The target is a core-binding (CB) domain-containing protein from Eubacteriales, and the sequence used here may be just one domain of it. The site is a helical surface where hydrophobic and charged side chains lie close together, and the binder is a nanobody of 115 residues.

Target sequence: MTKEEVLSKLMFDVELKGLSKNTKDEYYSRVKSYQNHYNKPATELGEEDIREFLRYLTTEKKLASASVNTYNSALRFLYGVTLNIKLNLRQIPRHRKQRKFPDI

Starting nanobody: QVQLQESGGGLVQAGGSLRLSCAASGSIAGILLMTWYRQAPGKQREWVATMLLSGSKYYASSVEGRFTLSRDNAKNTVYLQMNSLKPEDTAVYYCNLRTRSSEYWGQGTQVTVSS

This is the structural model for those sequences.
């Protein structure tokens, strides 16, 4: 499959699932960014590539945990739903929500 | 049971514009997305743009900012407005429609962009 064929199949599945407009746009953008980062279709990538991409987003792009988690969600949907490829999800954990400490 | 008719192709000079139409008829209930593909001679078919039933629109990087999808629900027609056309946009443009169970193709319309 090409990068574009992966995106086309993803868009079919997000429409079929009835996801919100914001979620559909987010998943498209996140998967597009992932495939462009490696210049490869997601069918040639796996859980190790996901881990490295999320590390890159965190440490080099310095994205907030909430933003990195949106990539994690999009990639889990892509591999689980669109590609029907089982990943070891324990190898790609989500970031915890940052705790707020109220002042007095 | 769904029929697709493309129109609006032709010859245009670089920098010009064309508007392609894809009209759907027949049993059109259950349409989830409509897609434009293109194929230049000797090349593989290339995705151009997709419109979801919800109205969300997505474009290939090579056309983003120059091509715009729209639709007329009363006519069951999706349009591709192509602006700032380049010679590399020369291709046969195909309309594709997907439902939960089926995929339909138009016969294609030729777009030729001269330098």

All structures and effects on binding described here are computed estimates, untested by experiment. Numbering runs sequentially along each chain and follows no antibody scheme.

The target offers a hydrophobic patch of Met11, Phe12 and Leu16, the ring of Tyr28, and charged residues including Glu15, Lys24 and Asp25. The nanobody meets them with its three binding loops, CDR1 to CDR3, and some framework. Every edit is in the nanobody, and each mutant is made from and compared with the best design so far, called the template.

The first mutant changes leucine 52 to phenylalanine and serine 54 to lysine, both in CDR2. Leu52 packs against target Met11 and Glu15, while Ser54 hydrogen-bonds to Glu15 and Lys24. Is there any cause for concern about binding?

Result: Yes, binding is predicted to worsen, and the model finds no reliable pose. A lysine placed near target Lys24 may be repelled, or the larger ring may fit poorly.

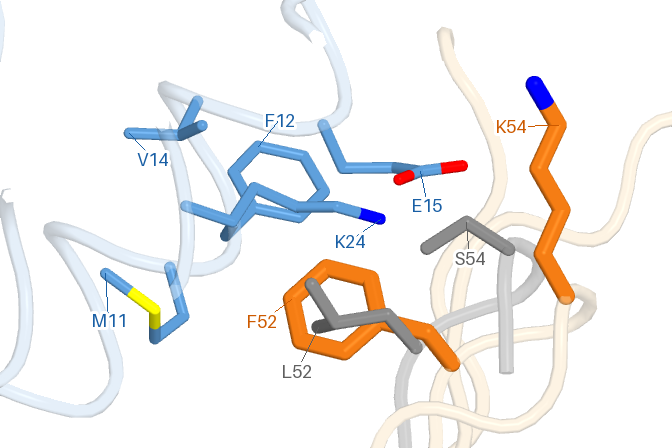
Leucine 52 to phenylalanine and serine 54 to lysine, with old side chains gray, new ones orange, and target residues including Met11, Glu15 and Lys24 blue. The close-ups each come from a single predicted structure, whose polar contacts are dashed; some don't hold up in repeat predictions, and the text doesn't count them.

Suppose we change leucine 52 to arginine and, in CDR3, arginine 98 to isoleucine. Leu52 lies against target Met11 and Glu15, and Arg98 against Phe12. Does that make a better or a worse binder?

Result: A worse binder by prediction, with its placement uncertain. Burying a charge beside target Met11 could cost more than the nearby Glu15 repays.

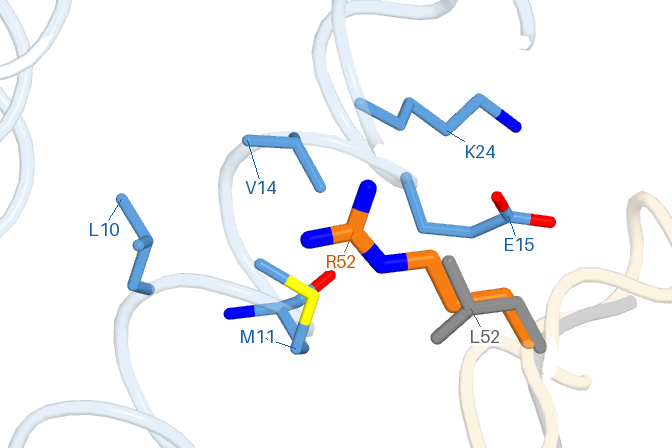
Leucine 52 to arginine, overlaid on the template's pose, near target Met11 and Glu15.

The backbone of binder Leu53 hydrogen-bonds to target Glu15, and binder Ser56 grazes Lys21 and Asp25. Does changing leucine 53 to glutamine and serine 56 to threonine improve binding, or is it a liability?

Result: It is a predicted liability, and no dependable pose emerges. The old contacts offer little explanation, since neither side chain has a close hold on the target.

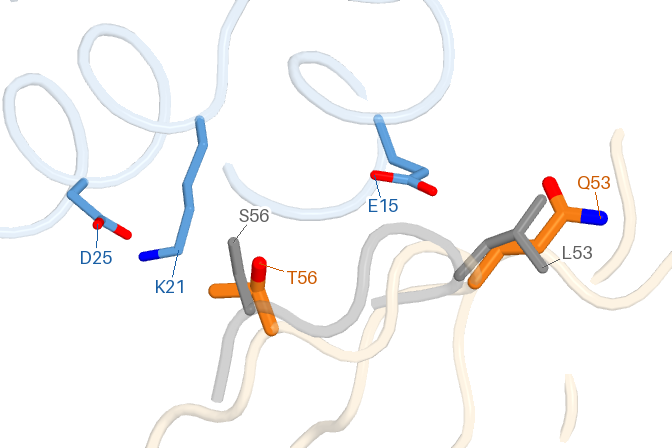
Leucine 53 to glutamine and serine 56 to threonine, with target Glu15, Lys21 and Asp25.

Now take leucine 33 to glycine and leucine 53 to phenylalanine. Leu33, in CDR1, rests on target Phe12, and Leu53 has its backbone bond to Glu15. How does this mutant compare with the template?

Result: It outperforms the template in predicted affinity and replaces it. Gly33 only brushes target Phe12, as Phe53 does Glu15, but binder Thr50 and Leu52 now pack against Phe12. The pair may let CDR2 settle onto that ring, though neither edit can be credited alone.

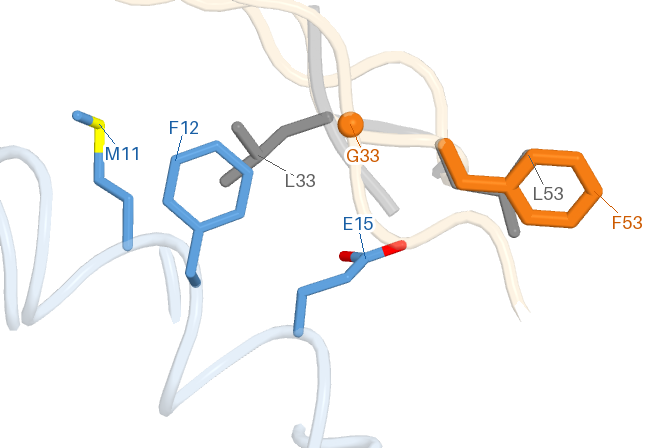
Leucine 33 to glycine and leucine 53 to phenylalanine, with target Met11, Phe12 and Glu15.

Consider glycine 30 to serine, glycine 33 to leucine and serine 56 to threonine. Gly30 has no steady contact, Gly33 skims target Phe12, and Ser56 skims Lys21, Lys24 and Asp25. Is this an improvement or a regression?

Result: A large computed regression, without a trustworthy pose. Threonine 56 has now appeared in two losing mutants, so its branched side chain is a suspect.

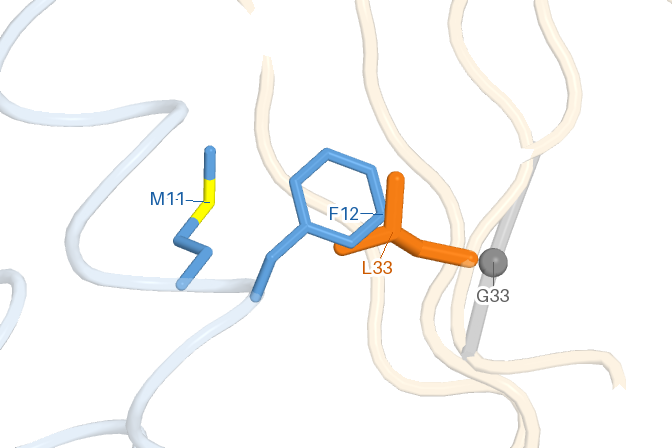
Glycine 33 to leucine, overlaid on the template's pose, beside target Met11 and Phe12.

Binder Leu52 now contacts target Met11, Phe12 and Glu15, while Arg100 in CDR3 leans on target Leu16. Need we worry about changing leucine 52 to threonine and arginine 100 to serine?

Result: Yes, binding is predicted to worsen greatly, and the model cannot place the nanobody with confidence. Both replacements are shorter and probably leave the hydrophobic patch less covered.

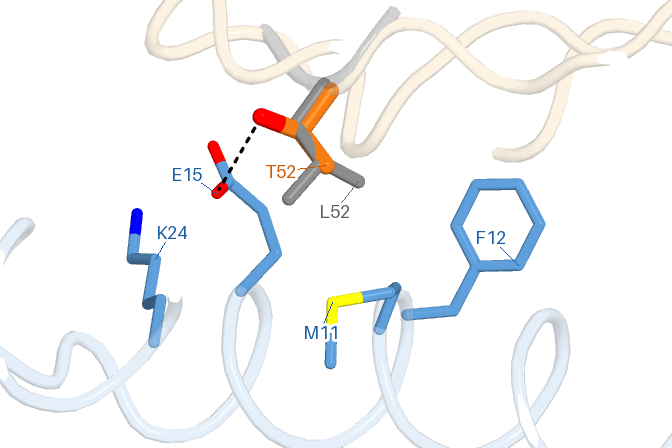
Leucine 52 to threonine, with target Met11, Phe12 and Glu15.

Binder Ser54 hydrogen-bonds to target Glu15 and Lys24, and the backbone of binder Tyr59 to target Tyr28. Do serine 54 to leucine and tyrosine 59 to glutamine give a better or a worse binder?

Result: A much worse binder in the model, with no clear pose. Leucine lacks serine's hydroxyl and likely puts a greasy group among charges that need polar partners.

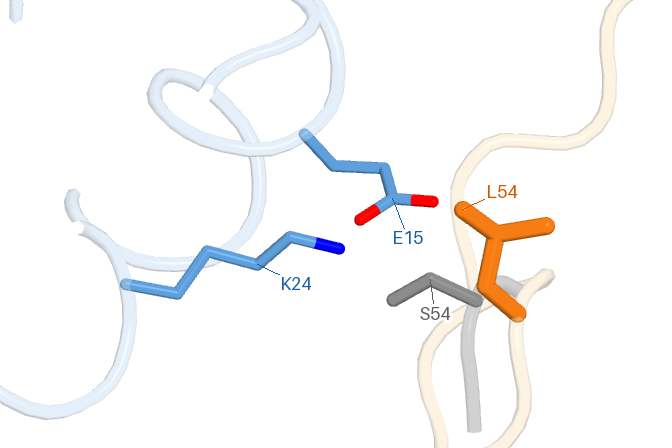
Serine 54 to leucine, with target Glu15 and Lys24.

Try glycine 33 to isoleucine and serine 56 to tyrosine. Gly33 hardly reaches target Phe12, and Ser56 lightly touches Lys21, Lys24 and Asp25. Does the added bulk help binding or hinder it?

Result: It is expected to hinder it. Ile33 packs against target Phe12, and Tyr56 against Met11, Lys24 and Asp25, with a hydrogen bond to Asp25. However, binder Thr50 and Leu52 lose Phe12, and binder Tyr58 loses its own bond to Asp25. The new contacts seem to displace more useful ones.

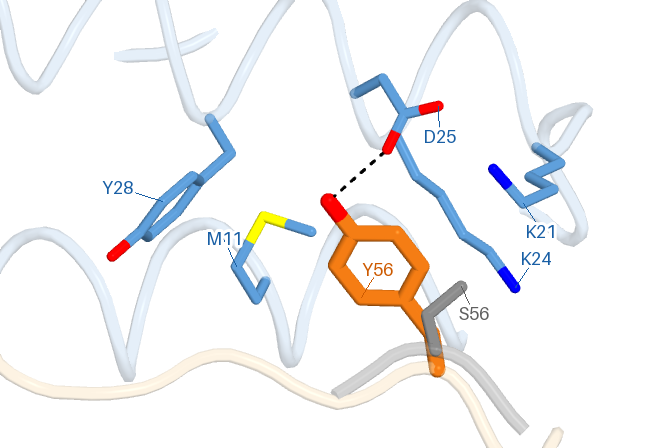
Serine 56 to tyrosine, with target Met11, Lys24 and Asp25.

In CDR1, Leu32 nestles against target Phe12, Glu15 and Leu16, while CDR2's Ser54 bonds to Glu15 and Lys24. How does a mutant with leucine 32 to methionine and serine 54 to glutamine compare with the template?

Result: Its predicted affinity falls far short, and its pose is unresolved. Glutamine can form hydrogen bonds but may be too long to reproduce serine's, and the more flexible methionine could also contribute.

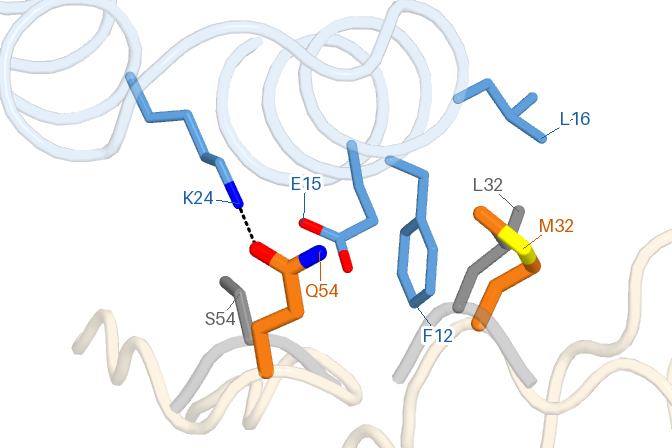
Leucine 32 to methionine and serine 54 to glutamine, with target Phe12, Glu15, Leu16 and Lys24.

Next come glycine 33 to leucine, at the light contact with target Phe12, and serine 54 to glycine, at the bonds to target Glu15 and Lys24. Is this a step forward or back?

Result: A long step back in predicted binding, with no convincing pose. Glycine could keep a backbone bond but has no hydroxyl, which again suggests that the serine side chain matters.

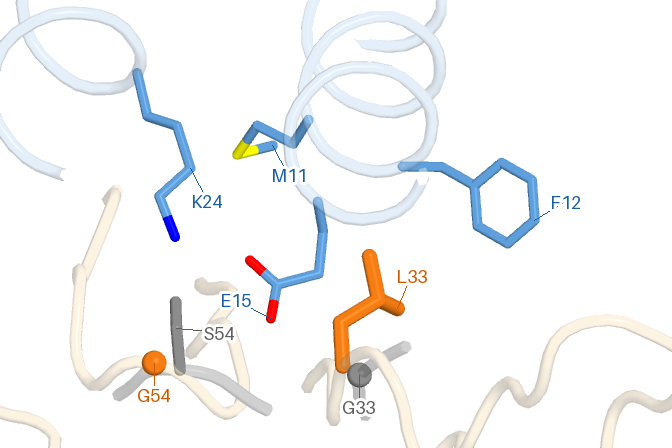
Serine 54 to glycine and glycine 33 to leucine, with target Phe12, Glu15 and Lys24.

Binder Leu52 covers target Met11, Phe12 and Glu15, while its neighbor Phe53 just grazes Glu15. Should changing leucine 52 to asparagine and phenylalanine 53 to tyrosine concern us?

Result: Yes, computed binding worsens sharply, and the new contacts cannot be assigned. Asparagine is close to leucine in size, but its polar amide probably suits the hydrophobic patch poorly.

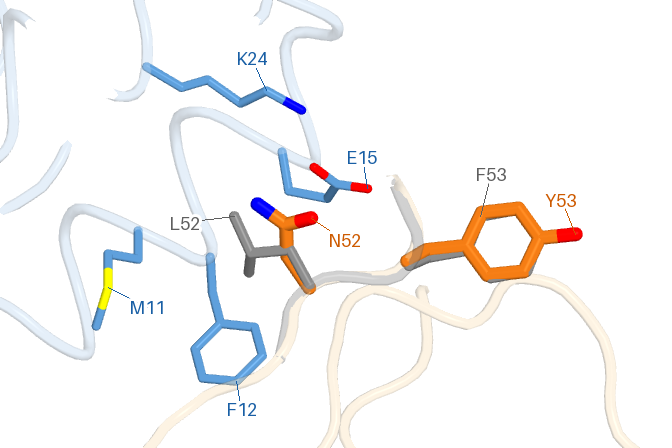
Leucine 52 to asparagine and phenylalanine 53 to tyrosine, overlaid on the template's pose, near target Met11, Phe12 and Glu15.

Pair threonine 50 to valine with phenylalanine 53 to tyrosine. Thr50, in CDR2, sits against target Phe12, and Phe53 is at the edge of Glu15. Is the binder better or worse?

Result: A better binder by prediction, and the new template. Val50 keeps the Phe12 contact, and the backbone of Tyr53 hydrogen-bonds to target Glu15. Binder Tyr58 gains packing against target Lys24 and Asp25, and binder Ser61 bonds to target Lys32, suggesting a closer overall fit. Since tyrosine is acceptable here, asparagine 52 is the likelier cause of the previous loss.

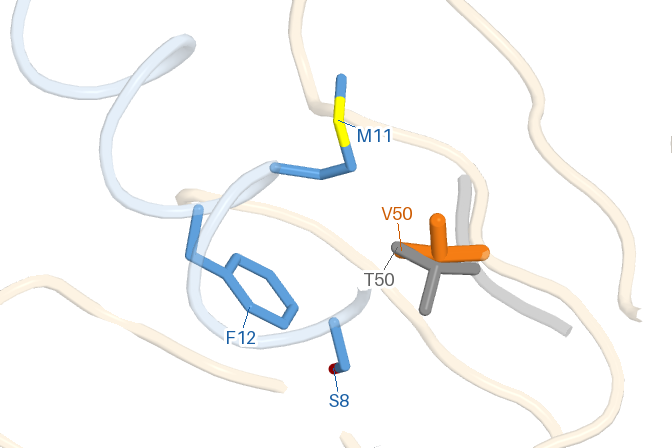
Threonine 50 to valine, with target Ser8, Met11 and Phe12.

Now change threonine 35 to lysine, tyrosine 53 to phenylalanine and tyrosine 58 to tryptophan. Thr35 brushes target Phe12, and Tyr53 has its backbone bond to Glu15. Tyr58 lies against target Met11, Lys24, Asp25 and Tyr28 and hydrogen-bonds to Asp25. Are these edits an asset or a liability?

Result: A severe predicted liability, leaving the pose in doubt. Tryptophan cannot put a hydroxyl where tyrosine does, and lysine may bring an unpaired charge close to target Phe12.

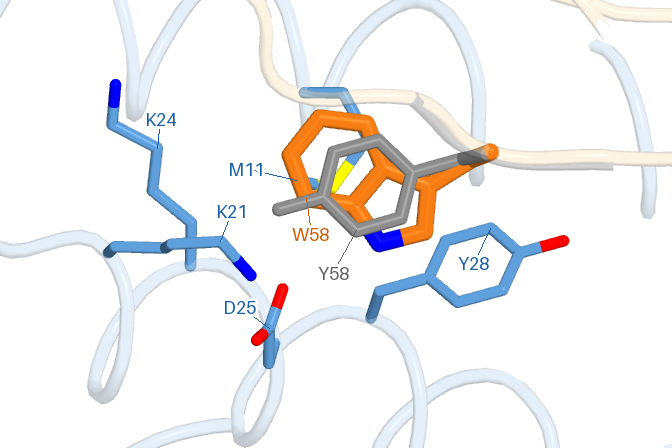
Tyrosine 58 to tryptophan, overlaid on the template's pose, near target Met11, Asp25 and Tyr28.

Binder Leu52 and Arg98 both touch target Phe12, while binder Tyr58 spans target Met11, Lys24, Asp25 and Tyr28. How does the combination of leucine 52 to isoleucine, tyrosine 58 to histidine and arginine 98 to valine measure up to the template?

Result: It falls far short in modeled affinity and has no settled pose. Even similar side chains differ in branching and reach, so the loss could arise at any of these positions.

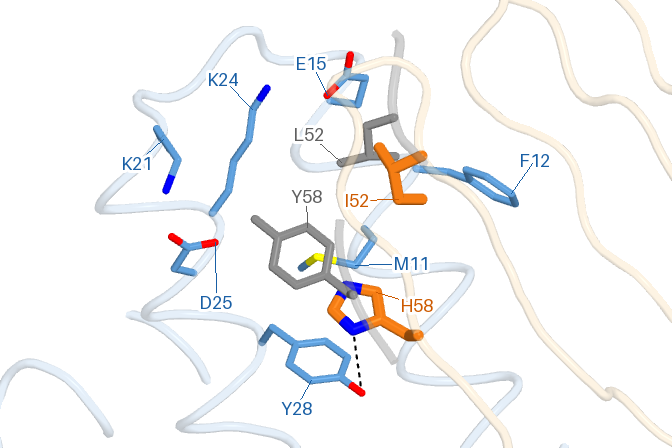
Tyrosine 58 to histidine and leucine 52 to isoleucine, with target Met11, Phe12, Asp25 and Tyr28.

Binder Gly33 scarcely meets target Phe12, whereas binder Val50 packs against it. Is changing glycine 33 to leucine and valine 50 to threonine an improvement or a regression?

Result: Neither; it is predicted to perform on par, and the template stays. Leu33 contacts target Met11 and Phe12, and Thr50 contacts Met11. Among other shifts, binder Ser56 gains a hydrogen bond to target Asp25, while binder Leu52 loses Phe12. The gains and losses appear to cancel, so glycine 33 is not indispensable.

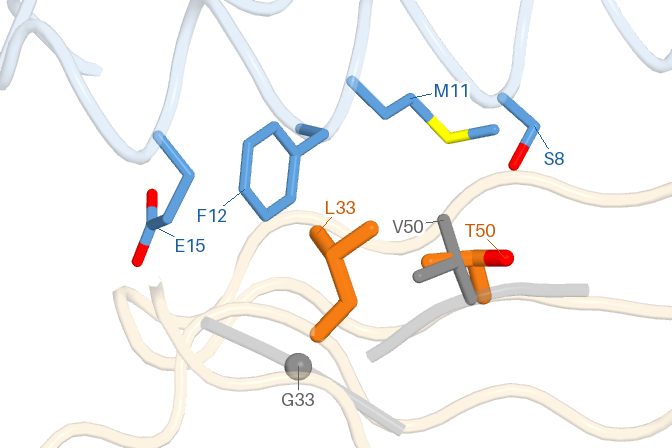
Glycine 33 to leucine and valine 50 to threonine, with target Met11 and Phe12.

Binder Tyr58 bonds to target Asp25 while packing among Met11, Lys24 and Tyr28, and binder Arg98 rests on target Phe12. Do tyrosine 58 to glutamate and arginine 98 to glutamine give any reason for worry?

Result: Yes, binding is expected to weaken greatly, and no firm pose is found. Glutamate gives up the aromatic ring and probably repels target Asp25.

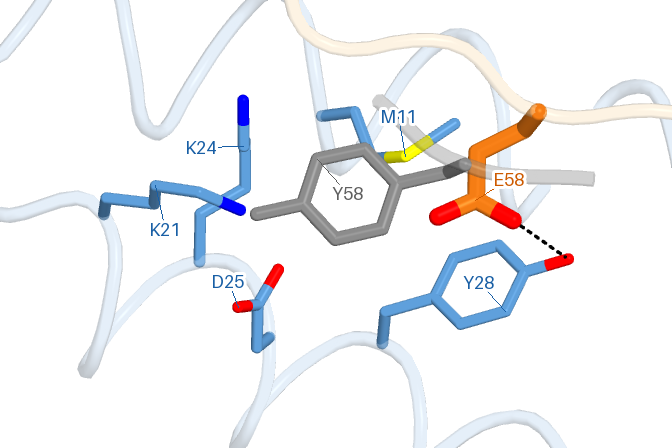
Tyrosine 58 to glutamate, with target Met11, Lys24, Asp25 and Tyr28.

Take isoleucine 31 to alanine, valine 50 to threonine and serine 56 to asparagine. Ile31 has no lasting contact, Val50 rests on target Phe12, and Ser56 skims Lys21 and Lys24. Do we get a better or a worse binder?

Result: A better binder in the model, and it becomes the template. Asn56 hydrogen-bonds to target Asp25 and the backbone of Lys21, and packs against Lys24. Thr50 touches target Met11 and Phe12, while Ala31 makes no steady contact. A few contacts lapse, including binder Tyr53's bond to target Glu15. Asparagine's longer polar reach plausibly explains the gain, though the edit is not tested alone.

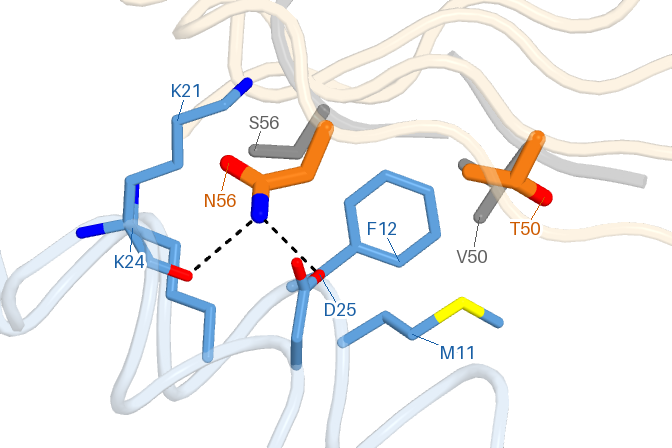
Serine 56 to asparagine and valine 50 to threonine, with target Met11, Phe12, Lys21, Lys24 and Asp25.

Binder Gly33 still grazes target Phe12, and binder Tyr58 contacts target Met11 and Tyr28 and bonds to Asp25. Does changing glycine 33 to asparagine and tyrosine 58 to tryptophan improve binding or harm it?

Result: It harms predicted binding severely, and the pose is uncertain. Tryptophan 58 has now lost with different companions, suggesting that its larger ring fits poorly.

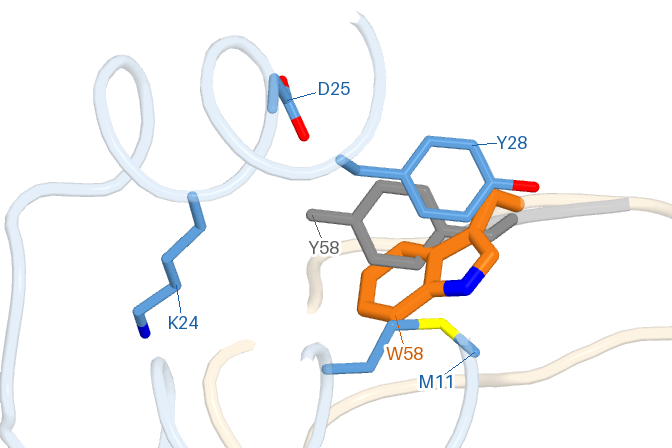
Tyrosine 58 to tryptophan, overlaid on the template's pose, beside target Met11, Asp25 and Tyr28.

Binder Leu52 lies across target Met11, Phe12 and Glu15, with binder Arg98 also on Phe12. How does changing leucine 52 to alanine and arginine 98 to phenylalanine compare with keeping the template?

Result: The mutant falls far short in computed affinity and cannot be placed reliably. Alanine likely leaves a gap over the hydrophobic patch that a ring at position 98 does not make up for.

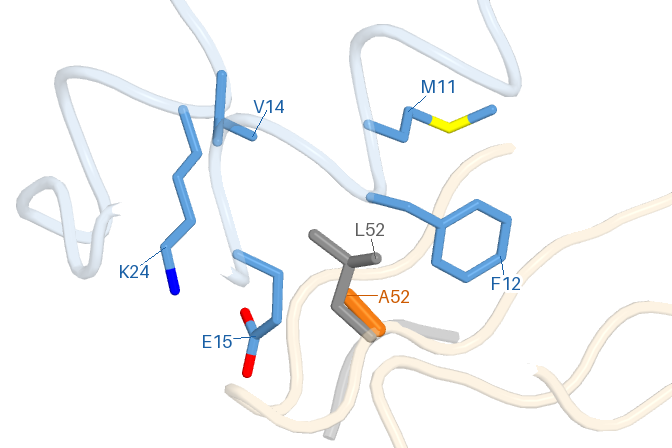
Leucine 52 to alanine, overlaid on the template's pose, near target Met11, Phe12 and Glu15.

The best design overall carries isoleucine 31 to alanine, leucine 33 to glycine, leucine 53 to tyrosine and serine 56 to asparagine, with position 50 back at threonine. It is predicted to bind far better than the start, and its interface is modeled with confidence.

Final nanobody: QVQLQESGGGLVQAGGSLRLSCAASGSIAGALGMTWYRQAPGKQREWVATMLYSGNKYYASSVEGRFTLSRDNAKNTVYLQMNSLKPEDTAVYYCNLRTRSSEYWGQGTQVTVSS

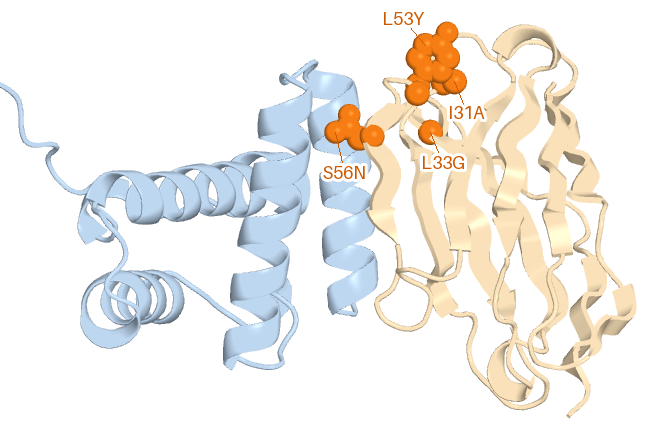
The whole final complex, with the target pale blue, the binder pale orange and side chains that differ from the start as orange spheres.

The predictions favor a binder that covers target Met11, Phe12 and Leu16, using leucines at 32 and 52, a small threonine or valine at 50, and long arginine side chains at 98 and 100. Beside that patch they favor polar groups of well-matched length: binder Ser54 for target Glu15 and Lys24, Asn56 for Asp25 and the Lys21 backbone, and Tyr58 to bond with Asp25 while its ring meets Met11 and Tyr28. Binder positions 33 and 53 allow some choice, with glycine or leucine at the first and phenylalanine or tyrosine at the second, depending on their neighbors.

The predictions discourage threonine or bulky tyrosine at 56, new charges against the hydrophobic patch or beside like charges, and bulk that displaces existing contacts. Every mutant that replaces binder Leu52, Ser54, Tyr58 or Arg98 fares worse, so although those edits always come with others, the models favor keeping these residues.